Edits to a minibinder against a Waddlia chondrophila DUF952 protein

The target is a DUF952 domain-containing protein from Waddlia chondrophila.

Target sequence: MRNKMTPQYLYKILPVENWKKSRGMDSAKLTDADQDFIHFAREDQLDRIVGKYWDKVPEYVILKIDIAKLPGKLIFEANPGGENKYYHLYGGSIPLEAVIESKIIKK

Starting binder sequence: MSEYDDFMMSPEQKELARIIRELVRDAVAAGVPEETIWERIREQLREYGSKRVSFEQAVRLLRASMRQLAREAEARRRR

Computed backbone of the complex, before any changes:
């Protein structure tokens, strides 16, 4: 079985308020959804994730993350009993220097 | 939107993850090789994910499987 290359970039979606508050911090201000590990999306997963979890949110930010700058362990894994795999970062953070692009989405 | 997209864990998935974390910790402490633990857990999670077993059955089977692995590891140490 051929392994997929680990992508160079992953994506984090946040409420705009969390991103605004991040400017006074060393790392991005995450929500309680990330208290056990940080959830990242691949670029090809973004539309589905936005559609399911952000469809009714009028304003949010998508951050492009340079994974080479992430502390912690990045694991590509399925949730219990799930078929889809996602990148989870254990024991880490998103330093602001890892954020190479930010895009605010308004609906 | 697809109900099958589980980027964020469902409540059952969160509870399974918590239970699995505890079971792995206990099995490692009992001397079960980590590869063996995860192979068994993956096997049981396929049954749950395919809906062949309910959440309650999945929890029972996981607990029973880990107890059996722990007993086997203890038996090997006495020999």
């Amino acid at each position: 079985m051929r392994n997929k290359m680990t992508p160079q970039y992953l994506y984090k979606i946040l409420p705009v308020e969390n991103w605004k508050k991040s400017r006074g911090m060393d790392s991005a201000k995450l929500t309680d959804a990330d208290q056990d590990f940080i959830h990242f999306a691949r670029e090809d997963q973004l539309d589905r994730i936005v559609g399911k979890y952000w469809d009714k949110v009028p304003e949010y930010v998508i951050l492009k993350i340079d994974i080479a700058k992430l502390p912690g362990k990045l694991i590509f894994e399925a949730n219990p009993g799930g078929e889809n795999k996602y990148y989870h970062l254990y024991g880490g953070s998103i330093p602001l220097e890892a954020v190479i692009e930010s895009k605010i989405i308004k609906k | 939107m697809s109900e099958y997209d589980d980027f964020m864990m469902s409540p059952e998935q969160k509870e399974l993850a918590r239970i699995i974390r505890e079971l792995v910790r206990d099995a490692v402490a009992a001397g079960v090789p980590e590869e063996t633990i995860w192979e068994r857990i993956r096997e049981q999670l396929r049954e749950y994910g395919s809906k062949r077993v309910s959440f309650e059955q999945a929890v029972r089977l996981l607990r029973a499987s880990m107890r059996q692995l722990a007993r086997e590891a203890e038996a090997r140490r006495r020999r």

All structures and effects described here are predictions from a model, with no experimental test behind them.

The first variant, Q13→E/L45→F, is predicted to bind much worse than the starting binder, which remains the working design. Q13 in helix 1 and L45 in helix 2 both pack against the target's loop residue P80, and Q13 also hydrogen-bonds to its backbone. Glutamate lacks the amide's donor group, and phenylalanine may crowd the proline, but the variant has no reliable placement in which to check either idea.

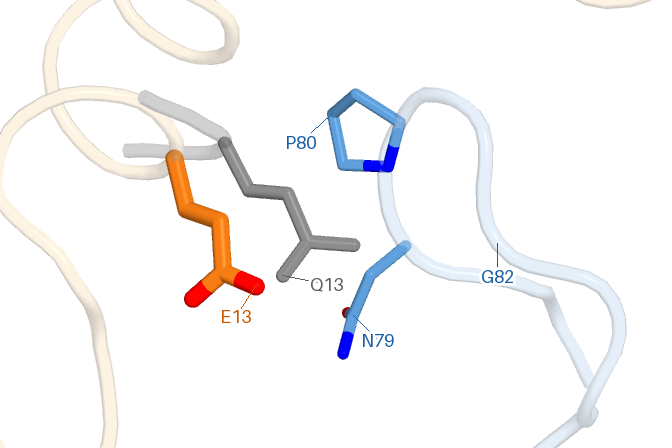
Q13→E near target N79, P80 and G82, overlaid on the earlier pose, with the old side chain gray, the new one orange and target residues blue. Only one of the repeated predictions is pictured each time, with dashes for its possible hydrogen bonds; the text follows the consensus of the predictions, so the two can differ.

With F7→L/Y48→F, predicted binding is far weaker. F7, in the binder's N-terminal loop, normally sits among the target's H39, F40, A41, I49, Y53 and Y86. The variant docks differently, and L7 keeps no steady contact. Binder position 48, in helix 2, goes from grazing target P80 and G81 to grazing D36. Leucine may fill this largely aromatic pocket less well than a flat ring does.

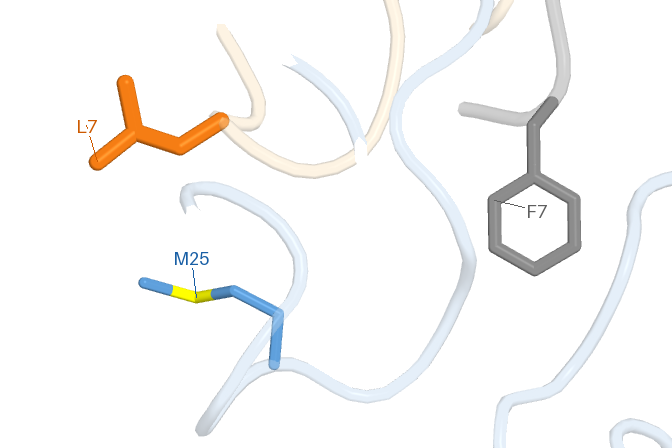
F7→L near target M25, with the old binder overlaid on the new pose.

M9→S/G49→Y comes out far behind in the prediction and finds no dependable pose. The loop residue M9 packs on target F37, N79 and P80, a span that a short, polar serine is unlikely to cover. The binder's G49, in helix 2, only brushes target G81, and a tyrosine there may be too bulky. Either edit could be responsible.

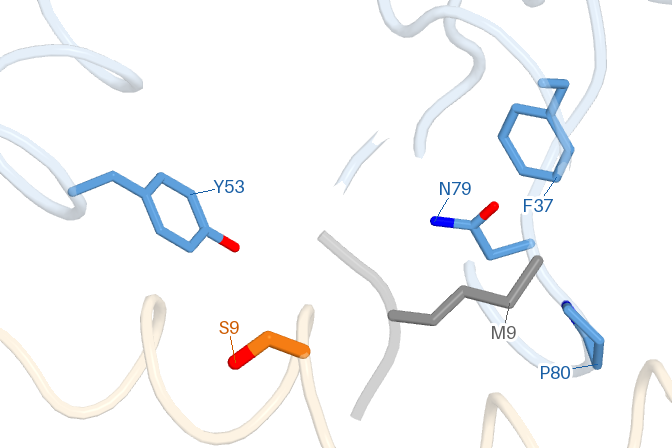
M9→S among target F37, Y53, N79 and P80, overlaid on the earlier pose.

The variant M1→T/M8→W is predicted to bind much worse, and its position on the target is uncertain. M1 has no steady contact to lose, whereas M8 lies against target A33, H39 and Y53 and makes a backbone hydrogen bond to Y53. That makes the rigid, bulky tryptophan the likelier problem, though it is not tested alone.

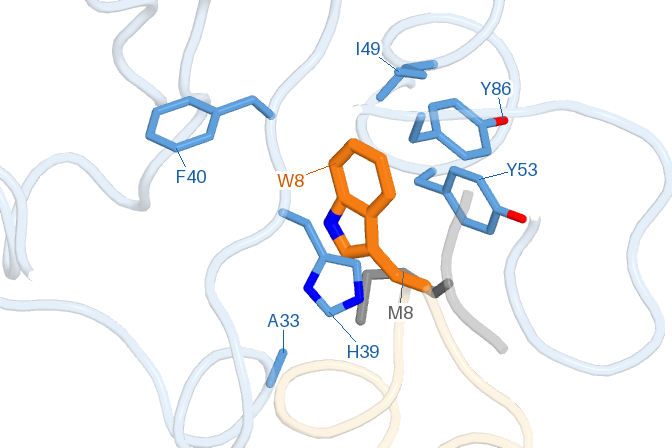
M8→W with target A33, H39, F40, I49, Y53 and Y86.

Pairing F7→L with G49→N gives much weaker predicted binding and no settled pose. The asparagine adds a polar side chain where the binder's glycine just reaches target G81. Leucine at position 7 has now fared badly with two different partners, which strengthens the suspicion that the pocket around target F40 and Y53 needs the phenylalanine ring.

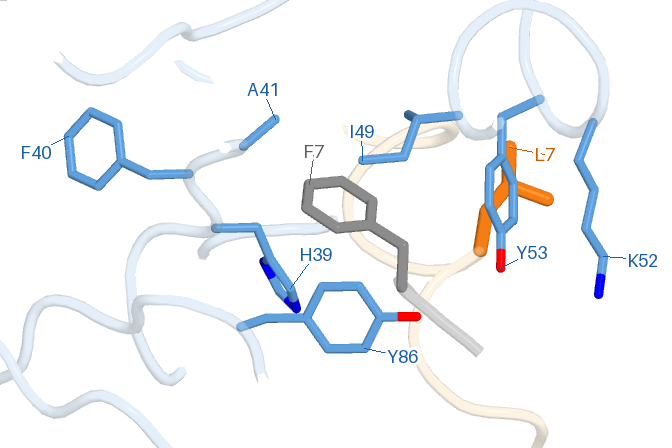
F7→L among target H39, F40, A41, I49, Y53 and Y86, overlaid on the earlier pose.

Y4→M/Y48→Q falls far behind in the prediction, without a reliable placement. Both binder tyrosines are marginal at the interface: Y4 skims target N84, and Y48 skims P80 and G81. Such light contacts do not explain so large a loss.

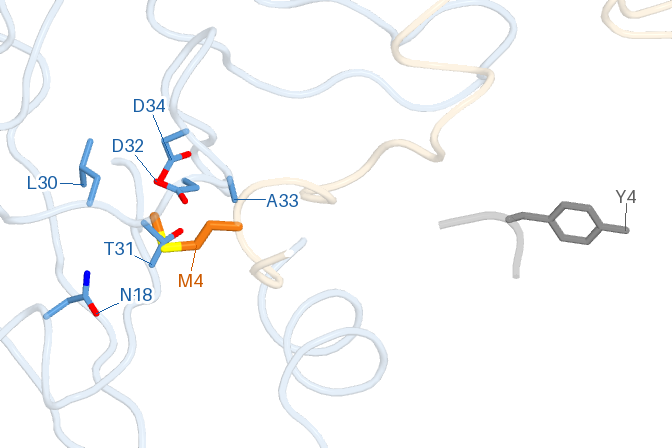
Y4→M near target N18, L30, T31, D32, A33 and D34, overlaid on the earlier pose.

For D5→N/F7→Y, predicted binding is much weaker. The binder's D5 forms a salt bridge with target R48 and hydrogen bonds with K52, Y53 and Y86, while the neutral N5 contacts only Y53. Its neighbor D6 takes over the bridge and gains a hydrogen bond to target N84.

Y7 stays in the pocket but loses target A41 and the backbone hydrogen bonds to Y53 and Y86, and binder M8 loses its own backbone bond to Y53. The added hydroxyl may keep the ring from seating fully, although the lost charge at position 5 could equally shift the loop.

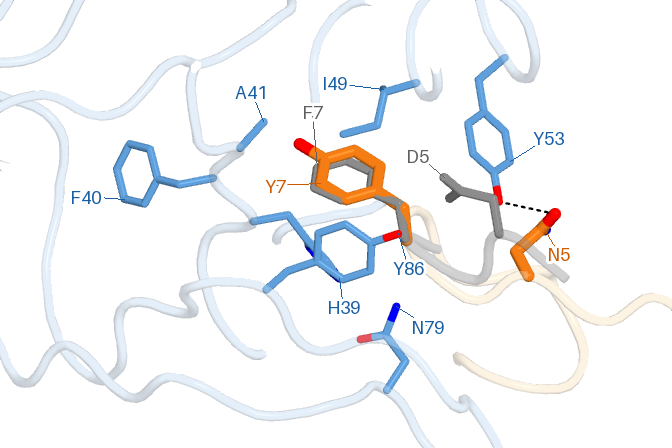
F7→Y and D5→N with target H39, F40, A41, I49, Y53, N79 and Y86.

F7→D/M8→P is predicted to bind far worse, and the model cannot place it with confidence. Aspartate would bring a charge into the mostly nonpolar pocket that F7 fills. Proline restricts the backbone, lacks an amide hydrogen and cannot match methionine's reach across target A33, H39 and Y53.

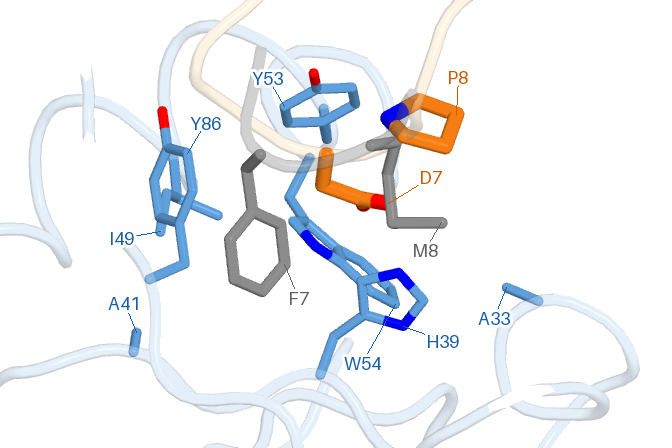
F7→D and M8→P near target A33, H39, A41, I49, Y53 and Y86, overlaid on the earlier pose.

The prediction puts E3→W/M8→L far behind, with no clear docking position. E3 has no steady target contact. Leucine keeps position 8 hydrophobic but is branched and shorter, so the surface at target H39 and Y53 may need methionine's shape as well as its nonpolar character. An effect of the new tryptophan cannot be excluded.

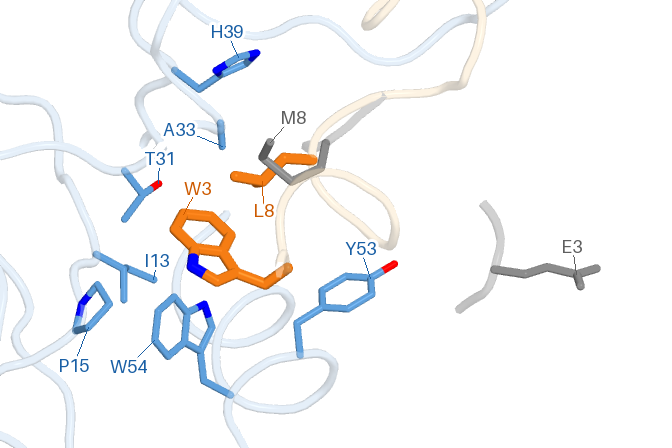
M8→L and E3→W with target I13, P15, T31, A33, H39, Y53 and W54.

With D5→L/M8→F, the binder is predicted to bind much worse and lacks a trustworthy pose. Leucine cannot reproduce the salt bridge from D5 to target R48 or its side-chain hydrogen bond to Y86. Phenylalanine, like the other replacements for M8, is less flexible than the chain that lies against target H39 and Y53.

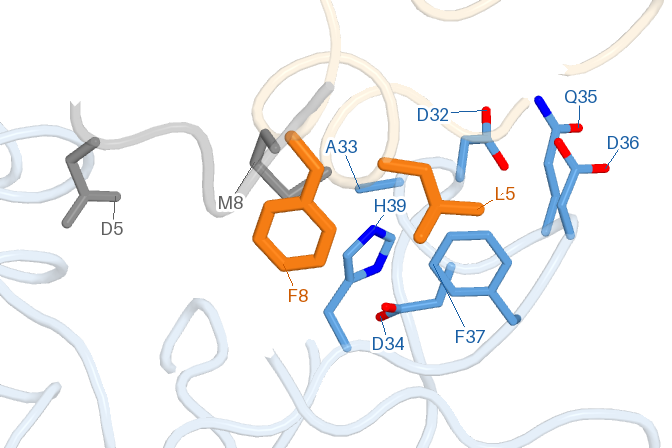
D5→L and M8→F near target D32, A33, D34, Q35, D36, F37 and H39, overlaid on the earlier pose.

F7→M/M8→P leaves predicted binding far weaker and the placement unresolved. Methionine is a milder substitute for F7 than aspartate, but it still offers no ring to target F40, Y53 and Y86. Because proline again replaces M8, this says little about methionine at position 7 by itself.

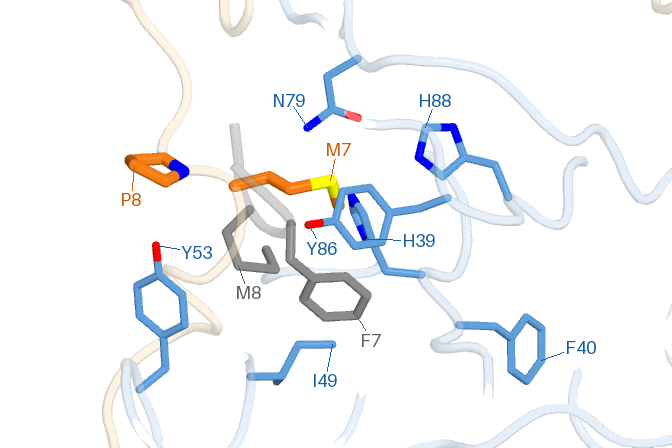
F7→M and M8→P with target H39, F40, I49, Y53, N79, Y86 and H88.

The variant Y4→R/A17→E comes out a long way behind in the prediction, with no firm pose. Y4 makes only glancing contact with target N84, as does A17, in helix 1, with P80. A charged glutamate may sit poorly beside the proline ring, but the original contacts are too light to establish a cause.

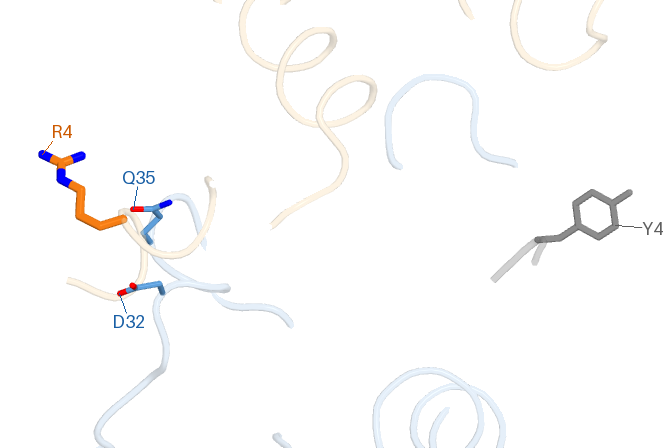
Y4→R near target D32 and Q35, overlaid on the earlier pose.

Predicted binding is much weaker for E3→D/L45→R, which the model cannot dock reliably. The first edit keeps the charge of a residue with no steady target contact. The second puts a long, charged side chain where leucine packs on target P80, and is the more plausible source of the loss.

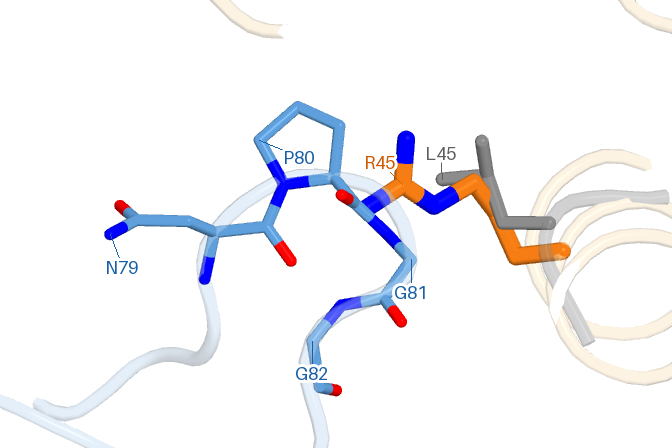
L45→R beside target N79, P80, G81 and G82, overlaid on the earlier pose.

E47→A/M66→A comes out ahead in the prediction and becomes the working design. Neither position, in helices 2 and 3 respectively, holds a steady target contact before or after. Elsewhere, the binder's I20 now packs on target P80, while L45 loosens to a light touch. The alanines may subtly change how the helices settle around the proline, but the contacts do not show why this helps or which edit matters.

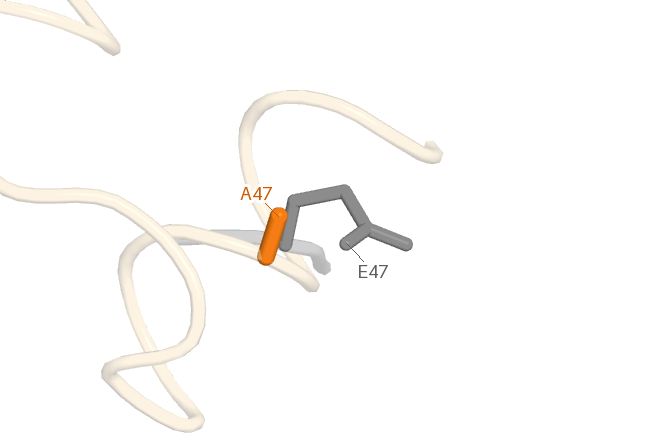
E47→A, with no target residue close enough to be drawn.

Added to this new working design, L16→E/A17→R is predicted to bind far worse and yields no convincing pose. Both helix 1 residues now pack on target P80. Replacing them with two long, charged side chains probably spoils the nonpolar surface that receives the proline.

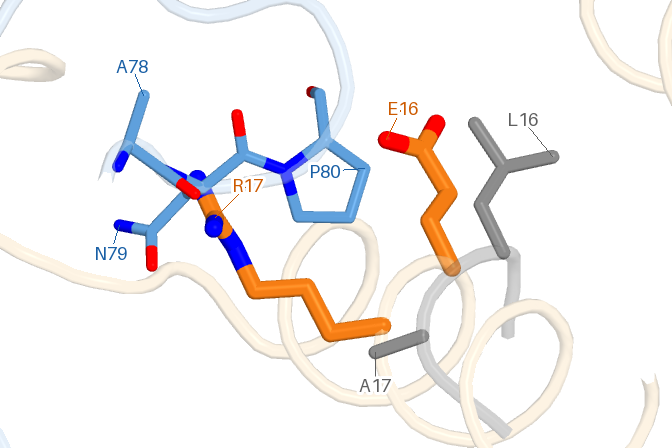
A17→R and L16→E beside target A78, N79 and P80, overlaid on the earlier pose.

F7→D/M8→P, this time made alongside the two alanines, again falls far behind in the prediction with no dependable placement. F7 and M8 have the same target contacts as before, including H39 and Y53, and the changes in the helices do not appear to compensate for replacing them.

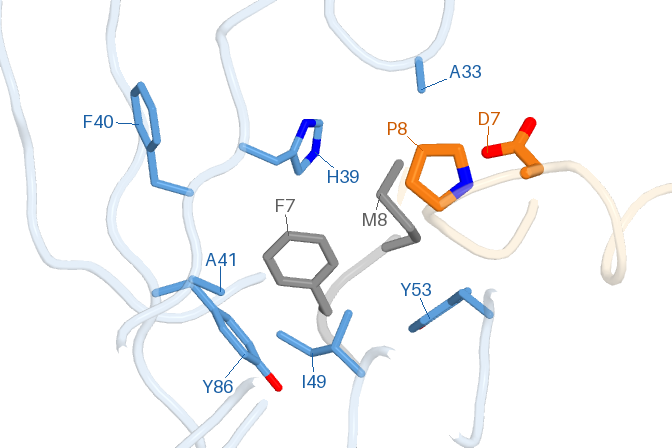
F7→D and M8→P among target A33, H39, F40, A41, I49, Y53 and Y86, overlaid on the earlier pose.

With D5→K/D6→T, predicted binding is far weaker. In the working design, D5 forms a salt bridge with target R48 and hydrogen-bonds to K52 and Y86, while D6 hydrogen-bonds to N79 and Y86. The variant adopts another pose, where neither new residue has a steady contact. Trading two negative charges for a positive one plausibly disfavors the site beside target R48 and K52.

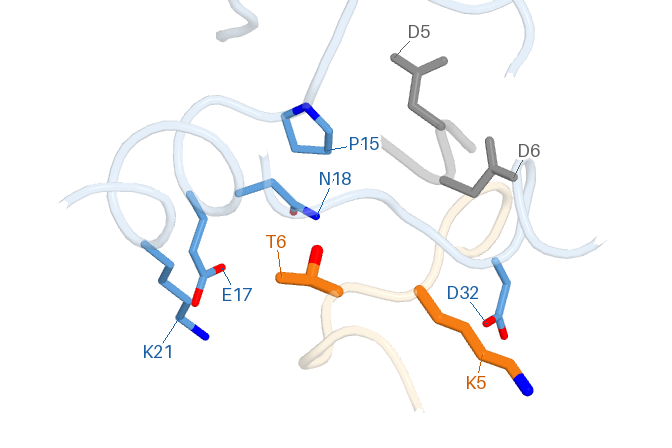
D5→K and D6→T near target P15, E17, N18, K21 and D32, with the old binder overlaid on the new pose.

D6→V/L45→I is predicted to bind much worse, and its pose is uncertain. Valine cannot make the side-chain hydrogen bond from D6 to target Y86, and its branching may disturb the backbone bonds to N79 and Y86. The isoleucine is a conservative change at a position that only grazes target P80 and G81.

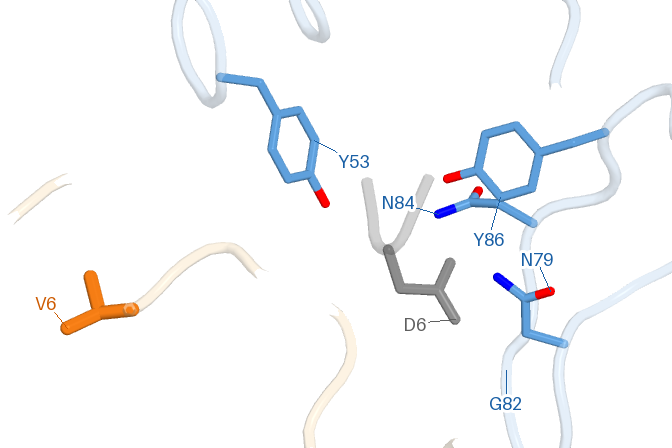
D6→V among target Y53, N79, G82, N84 and Y86, overlaid on the earlier pose.

For L45→I/S54→T, predicted binding is stronger, and both edits join the working design. I45 packs on target P80, which the leucine only brushed, while binder position 54, in a loop, has no steady contact either way. Isoleucine's shape may suit the proline, though its share of the gain is not isolated. Its presence here also points to D6→V as the likelier liability in the preceding variant.

The binder's N-terminal loop rearranges too. M1 now packs on target R48, and Y4 on G81. D5 gives up its bridge to R48, its backbone bond to K52 and its side-chain bond to Y86, and gains a hydrogen bond to the backbone of E83. That particular salt bridge therefore seems dispensable.

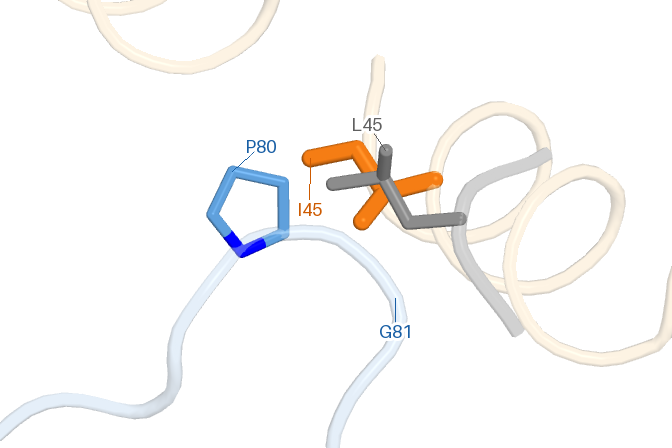
L45→I beside target P80 and G81.

The best design overall carries L45→I/E47→A/S54→T/M66→A. It is predicted to bind far better than the starting binder, with a confidently modelled interface.

Final binder sequence: MSEYDDFMMSPEQKELARIIRELVRDAVAAGVPEETIWERIREQIRAYGSKRVTFEQAVRLLRASARQLAREAEARRRR

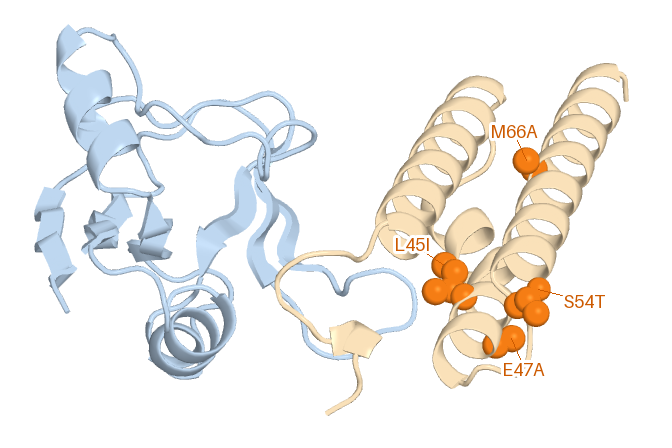
The final complex, with the target pale blue, the binder pale orange and the side chains that differ from the start as orange spheres.

The predictions favor a binder whose N-terminal loop presents phenylalanine at position 7 to the target pocket of H39, F40, A41, I49, Y53 and Y86. Flexible methionines follow, with M8 against target A33, H39 and Y53, and M9 against F37, N79 and P80. Aspartates are favored at binder positions 5 and 6. In the final model, D5 hydrogen-bonds to the backbone of target E83 and N84, and D6 forms a salt bridge with K52. The other anchor is target P80, which is held by the binder's nonpolar L16, A17 and I45 and by a hydrogen bond from Q13 to its backbone.

The predictions argue against replacing binder residues 5 through 9, even conservatively, and against placing charged or aromatic side chains in the positions that hold target P80. Edits to the binder's lightly contacting Y4, Y48 and G49 also appear only in variants that fare badly. Since every edit comes in a pair, these preferences are inferences. The predicted gains come from a small change in shape beside the proline and from edits away from the interface, with the loop sequence left intact.